Engineer: How does a small helical protein cover a hydrophobic patch whose rim carries both positive and negative charges? That is the problem at this site on ATP synthase subunit delta from a Marinimicrobia bacterium.

The target sequence is: MQSQINKYYNTLFNLCVKHYNLELIANELKFVKYLIRRESSFRLLFDSKKLTDENKCLIIKNTLNEFHDIVREFLCIIIINKKTKSLLEIINKFLNLADKELGKNKIEIYTADEVPTKDLEKLFQSLNLEIKIKIDKSLIGGIKIKHENKIFDNSIQYQLNQLKKTLHNL

The starting minibinder is: NDIEELVEKWDPEELLMNGFALYPELKAKGKPVSEDIMKEMREAMQRDDGEALRRLFRELLKIQ

The predicted pose of the binder on its target:
């Protein structure tokens, strides 16, 4: 079962990384997931045995007419290849890959108070990283740096040196 | 060549999925690919027409 769906979400992911807006496509698939969970008529579209697969595709393309063509075609491929029972799993696996990829270039810095950030910004810009600074007053001094769900805490010079080594090896 | 050996081995599901891998890439590169080719491949899949799927995929390869 797992190996049967791997090609579907990996193919879409690779297309997005190479040629398309990954964040846009991920947001559109999040909305498809929302519709499947909230709208029984939309969910029934994928599960119906009374509609032909091509009629399902026509309904998808009309209902999601503002969506990117690649998303609409992908949903049609899943219908035609009879993978509709795995659709939510395929979307979730794709979104996990997308979240990981979109987070590779992002650093979140948490501090209790205002911190002089220019040296940190200069360092991370030299590594091609996007910085978001957030105030977290629950911190008792110091700084937290979060990247790819890894958290670097305490001794800022030591932690920045370890983070820099980790990001250099990406 | 190796791609022609793979095309001969692929079943209809693989042919359709690999067409979906190639067609959007060709479109992104600005190649002159028919707007209807994915529809034709879906229709061939619904007929269980593996030879039509194989022919349509080869059309994509010629454009590449």

Analyst: All structures and outcomes here come from computational prediction of the interface, with no laboratory measurement behind them. At the start, the binder's second helix places F20 among target L12, L15, I70, F74 and I77, with E13 near target K83 and P24 near target Y20. Its third helix lays R42, M45 and Q46 against target I80. Each design is made from the best so far, the incumbent, and compared with it.

Engineer: What happens with the binder replacements M17L and G50I?

Analyst: The pair is predicted to be advantageous and gives the new incumbent. Leucine meets the same target residues as methionine, K7, Y8 and T11, while position 50, in the fourth helix, has no persistent target contact before or after. Leucine may fill the space with less flexibility, but this design does not separate the two effects.

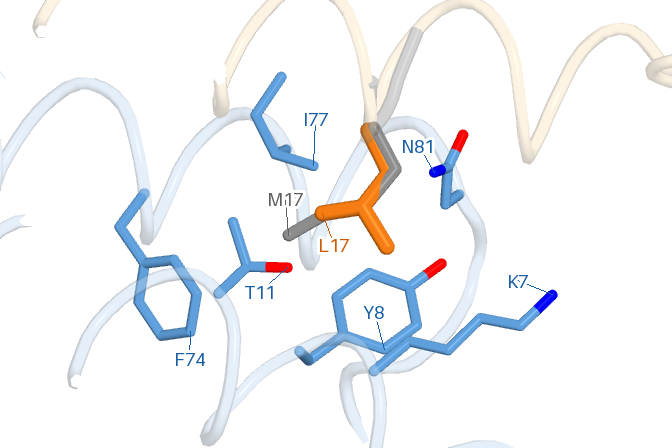
M17L is shown near target K7, Y8 and T11, with the old side chain gray, the new one orange and target residues blue. Each close-up shows one of several predicted models, with close polar atoms joined by dashes; the text counts only contacts that most of the models share.

Engineer: How about F20L with R42H?

Analyst: The modelled interaction gets much weaker, so the incumbent stays. Binder F20 occupies the hydrophobic patch, and R42 forms salt bridges with target E54 and E73. The variant cannot be placed reliably, so its contacts are unknown. Leucine may underfill the patch, and the shorter, mostly neutral histidine may fail to replace arginine's charge pairing.

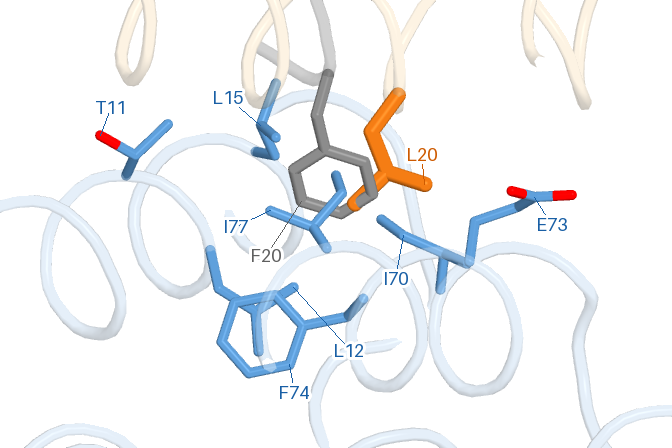
F20L is shown among target L12, L15, I70, F74 and I77.

Engineer: What do M45A and Q46I do in the third helix?

Analyst: Together they are computed to be favorable, and both are carried forward. Alanine only grazes target I80, where methionine rests against it. Isoleucine keeps glutamine's contacts with target E54 and I80 and adds D53, although binder R42 loses its salt bridge to E54. A branched hydrocarbon plausibly suits I80, but either replacement could supply the gain.

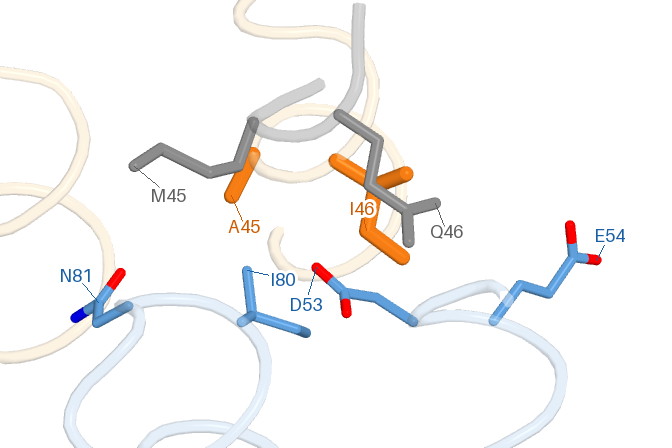
Q46I and M45A are shown beside target D53, E54, I80 and N81.

Engineer: And E25G on its own?

Analyst: It is predicted to be damaging and is dropped. The glutamate lies against target H19, whereas glycine makes only glancing contact with target L15, H19 and Y20. The cost may come from the missing side chain, or from glycine's tendency to loosen a helix.

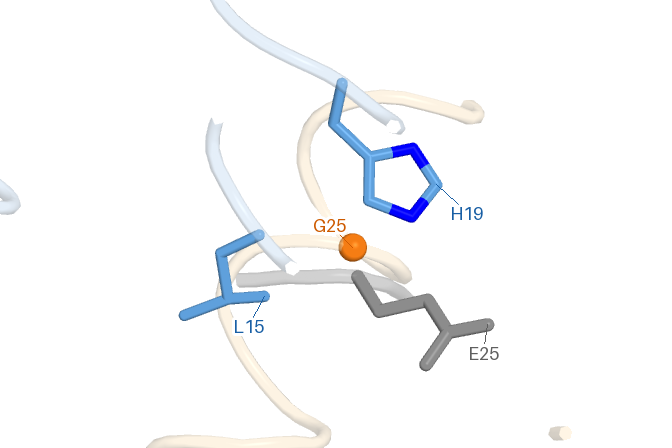
E25G is shown with target L15 and H19.

Engineer: What follows from E13D and E14K?

Analyst: This design is computed to be strongly unfavorable, leaving the incumbent in place. Binder E13 has a hydrogen bond to target Y8 and a salt bridge to target K83. Aspartate, one carbon shorter, loses both while keeping contact with target N81. At binder position 14, a faint contact with target K7 disappears, perhaps because the new lysine repels it. Contacts also rearrange farther along the helix, where binder P24 loses its backbone hydrogen bond to target Y20, so the cause may not be purely local.

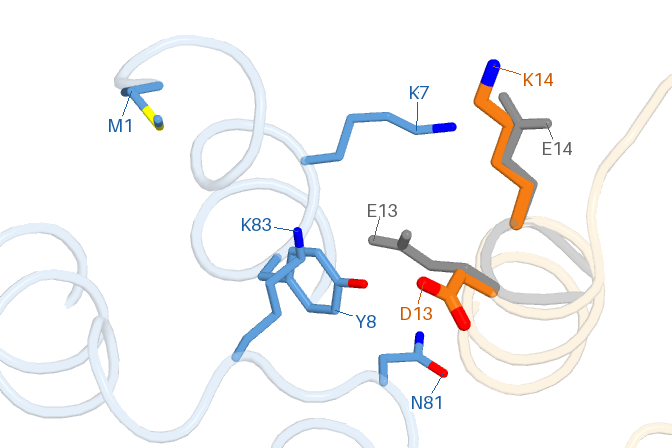
E13D and E14K are shown near target K7, Y8, N81 and K83.

Engineer: Suppose the replacements are F20W and A45S.

Analyst: The modelled interaction gets weaker, and neither is kept. Tryptophan touches the same target residues as phenylalanine, serine only brushes target I80 and N81, and binder N18 gains a hydrogen bond to target K7. Those contacts do not explain the decline. The larger ring may fit less comfortably, or a hydroxyl may be poorly suited beside I80.

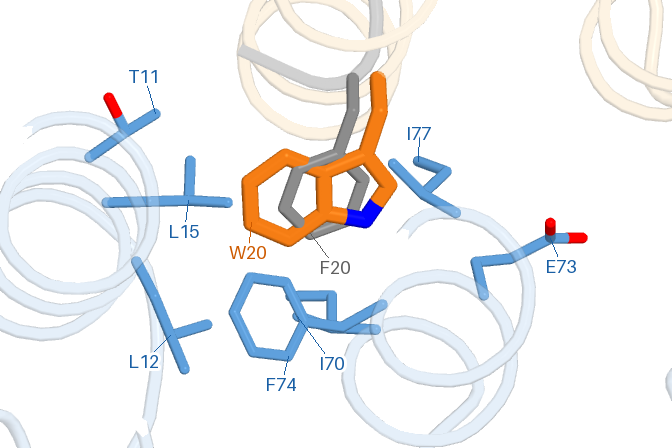
F20W is shown among target L15, I70, E73, F74 and I77.

Engineer: How does E25D fare with A28K?

Analyst: The combination is predicted to be damaging, so the incumbent stands. Aspartate keeps contact with target H19, adding a hydrogen bond to it and a salt bridge to target K18. Lysine, like alanine, touches target H19 and Y20. However, the backbone hydrogen bond from binder P24 to target Y20 is lost. The new polar contacts may not repay a disturbed fit at this end of the helix.

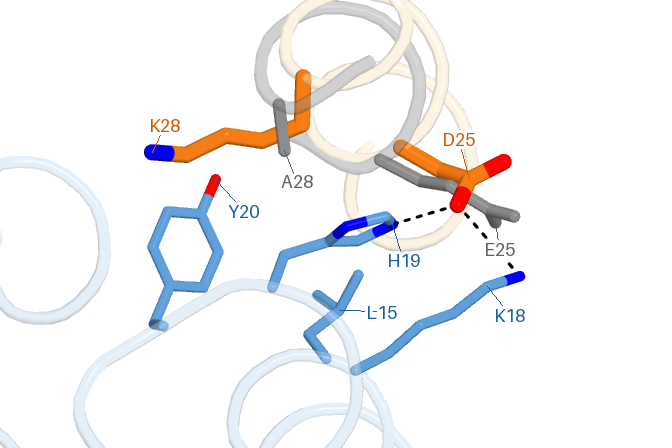
E25D and A28K are shown beside target K18, H19 and Y20.

Engineer: What about A21Q and A28R?

Analyst: They are computed to be highly unfavorable and are discarded. Glutamine sits against target T11, which alanine only skims, but arginine keeps target H19 without alanine's contact to Y20. Binder P24 loses both its contact with target I70 and its hydrogen bond to target Y20. One reading is that long polar side chains keep the helix from settling closely, though the blame cannot be divided.

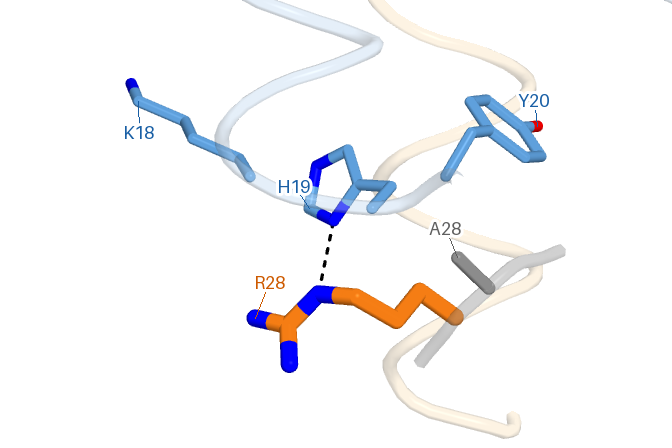
A28R is shown with target K18, H19 and Y20.

Engineer: What does P24M do?

Analyst: The modelled interaction gets stronger, and this design becomes the incumbent. Methionine retains proline's contacts with target L15, Y20 and I70, including the backbone hydrogen bond to Y20, and also reaches target E73. Salt bridges appear between binder K27 and target D69 and between binder E13 and target K7, while binder F20 gives up target T11 and L12. The longer nonpolar side chain probably covers the patch better, and removing proline may let the helix reseat.

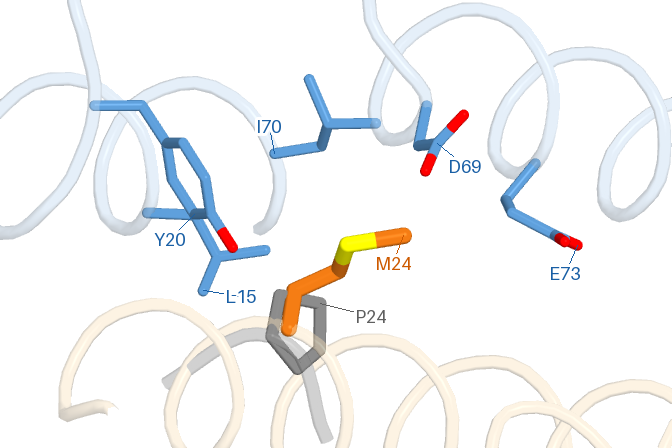
P24M is shown among target L15, Y20, D69, I70 and E73.

Engineer: And I46E together with L61E?

Analyst: They are predicted to be tolerated, with no clear gain, so neither is adopted. Glutamate 46 loses isoleucine's contact with target I80 and approaches the like charges of target D53 and E54. It also hydrogen bonds to the D53 backbone, and binder R42 regains its salt bridge to target E54, so the effects may cancel. Binder position 61 has no lasting target contact in either form.

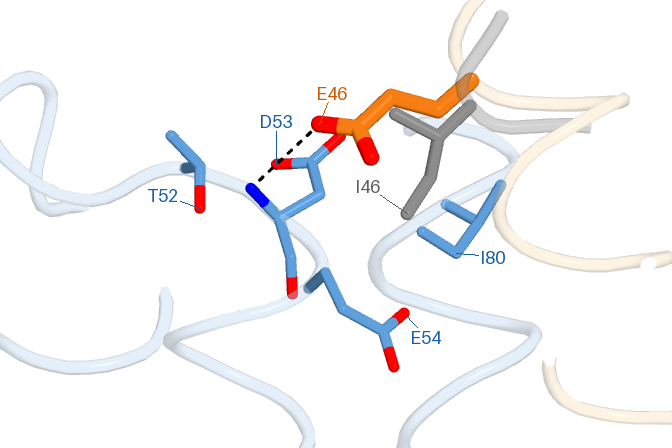
I46E is shown near target T52, D53, E54 and I80.

Engineer: What is the effect of K27R?

Analyst: It is computed to be neutral, and lysine stays. Both side chains form a salt bridge with target D69, which suggests that either positive group serves at this edge.

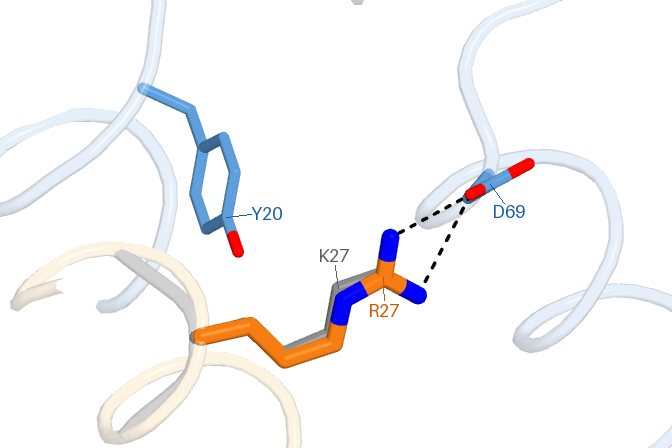
K27R is shown beside target Y20 and D69.

Engineer: How do E13A and E35A compare with the incumbent?

Analyst: The modelled interaction stays about the same, and the incumbent remains. Alanine 13 keeps the contact and backbone hydrogen bond with target N81 but gives up glutamate's links to target K7, Y8 and K83. Alanine 35 removes a negative charge near target D69. Relief of that repulsion may offset the loss, or the polar contacts of binder E13 may be worth less than they appear. Their loss alone is therefore a doubtful explanation for the E13D and E14K result.

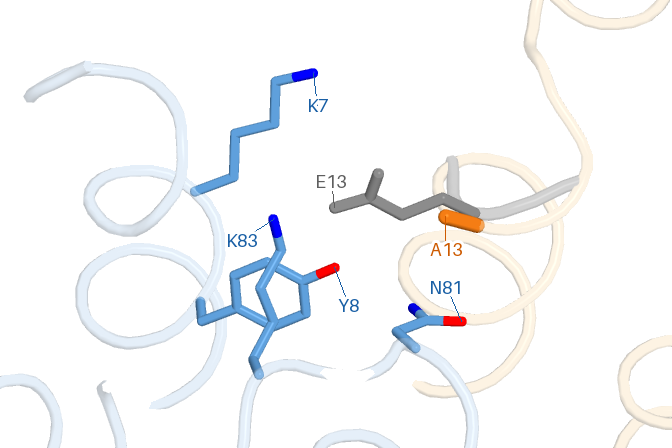
E13A is shown with target K7, Y8, N81 and K83.

Engineer: What about I50A alone?

Analyst: It is predicted to be tolerated without benefit, so isoleucine is retained. Neither residue engages the target consistently. This indifference hints that M17L drives the earlier gain, although alanine and isoleucine could both support the fourth helix better than the original glycine.

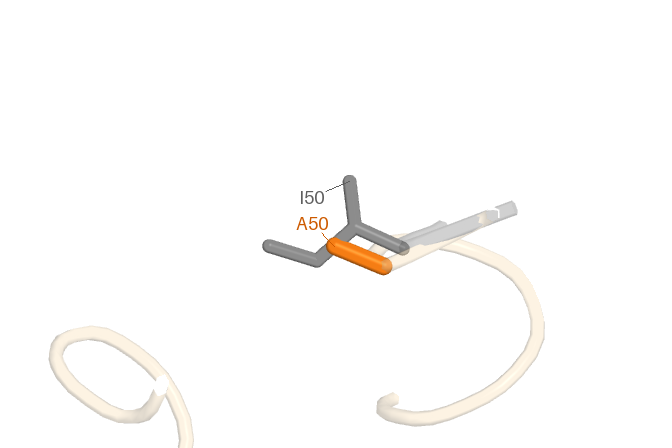
I50A is shown with no target residue close enough to be drawn.

Engineer: What comes of E13Y and F20I?

Analyst: The pair is predicted to be severely damaging and is rejected. In the incumbent, E13 pairs with target K7 and K83, and F20 nestles against target L15, I70, F74 and I77. The variant has no dependable placement from which to read new contacts. Since the design containing F20L behaves similarly, loss of the aromatic ring is a reasonable suspect, but a bulky tyrosine could contribute too.

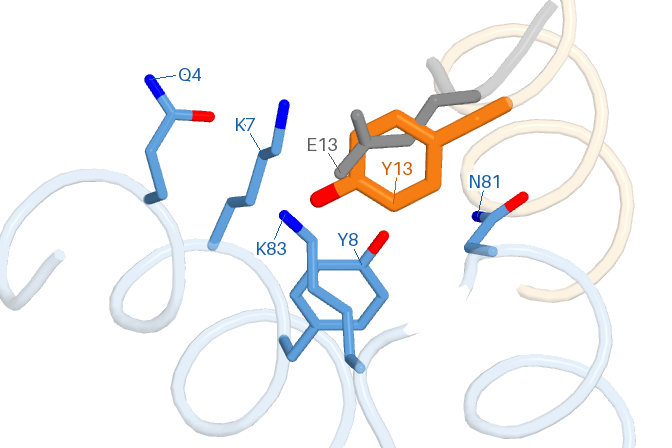
E13Y is shown near target K7, Y8, N81 and K83, with the variant laid onto the earlier design's pose.

Engineer: And E8Q with I46A?

Analyst: Little changes in the modelled interaction, and the incumbent holds. Binder position 8, in the first helix, makes no sustained target contact either way. Alanine 46 loses target D53 and E54 but still touches I80, so isoleucine's full bulk appears dispensable.

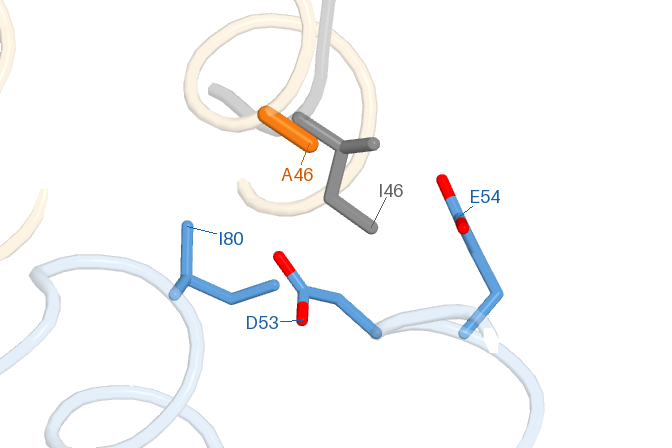
I46A is shown beside target D53, E54 and I80.

Engineer: What happens with A21L and M24F?

Analyst: The result is computed to be about even, so they are not carried forward. Leucine turns alanine's light contacts with target T11 and L15 into closer packing, and phenylalanine keeps methionine's partners while adding target D69. Meanwhile, binder K27 loses its salt bridge to D69, and binder E25 leaves target H19. Extra hydrophobic coverage seems to be traded for contacts at the rim.

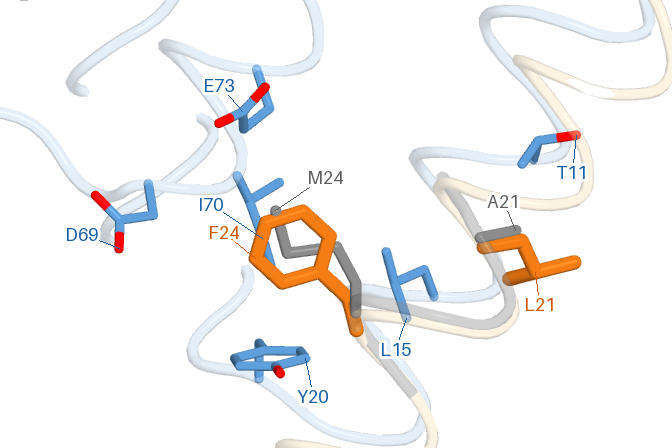
M24F and A21L are shown among target T11, L15, Y20, D69 and I70.

Engineer: Which design is best overall?

Analyst: It is the one carrying M17L, P24M, M45A, Q46I and G50I. Its modelled interaction is much stronger than the starting design's, and its interface is predicted with confidence.

Its sequence is: NDIEELVEKWDPEELLLNGFALYMELKAKGKPVSEDIMKEMREAAIRDDIEALRRLFRELLKIQ

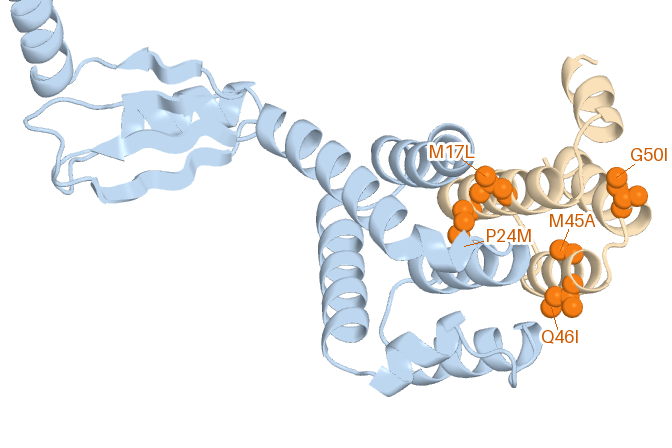
The whole final complex is shown with the target pale blue, the binder pale orange and side chains that differ from the start as orange spheres.

Engineer: What does this target want from a binder?

Analyst: The predictions favor a hydrophobic face on the binder's second helix: L16 against target I77 and I80, L17 against target Y8 and T11, and F20 in the central patch. Binder position 24 does better with methionine than proline, and phenylalanine is tolerated there alongside A21L. Every design replacing binder F20 fares worse, especially those with an aliphatic residue, though each includes another replacement.

Around the rim, the favored design sets binder E25 against target H19, a positive residue at 27 opposite target D69, and R42 opposite target E73. Binder position 46 accepts varied side chains, and position 13 accepts alanine when paired with E35A. The predictions argue against glycine at binder position 25 and, on the less certain evidence of paired replacements, against long basic residues at 28 and against E13D with E14K.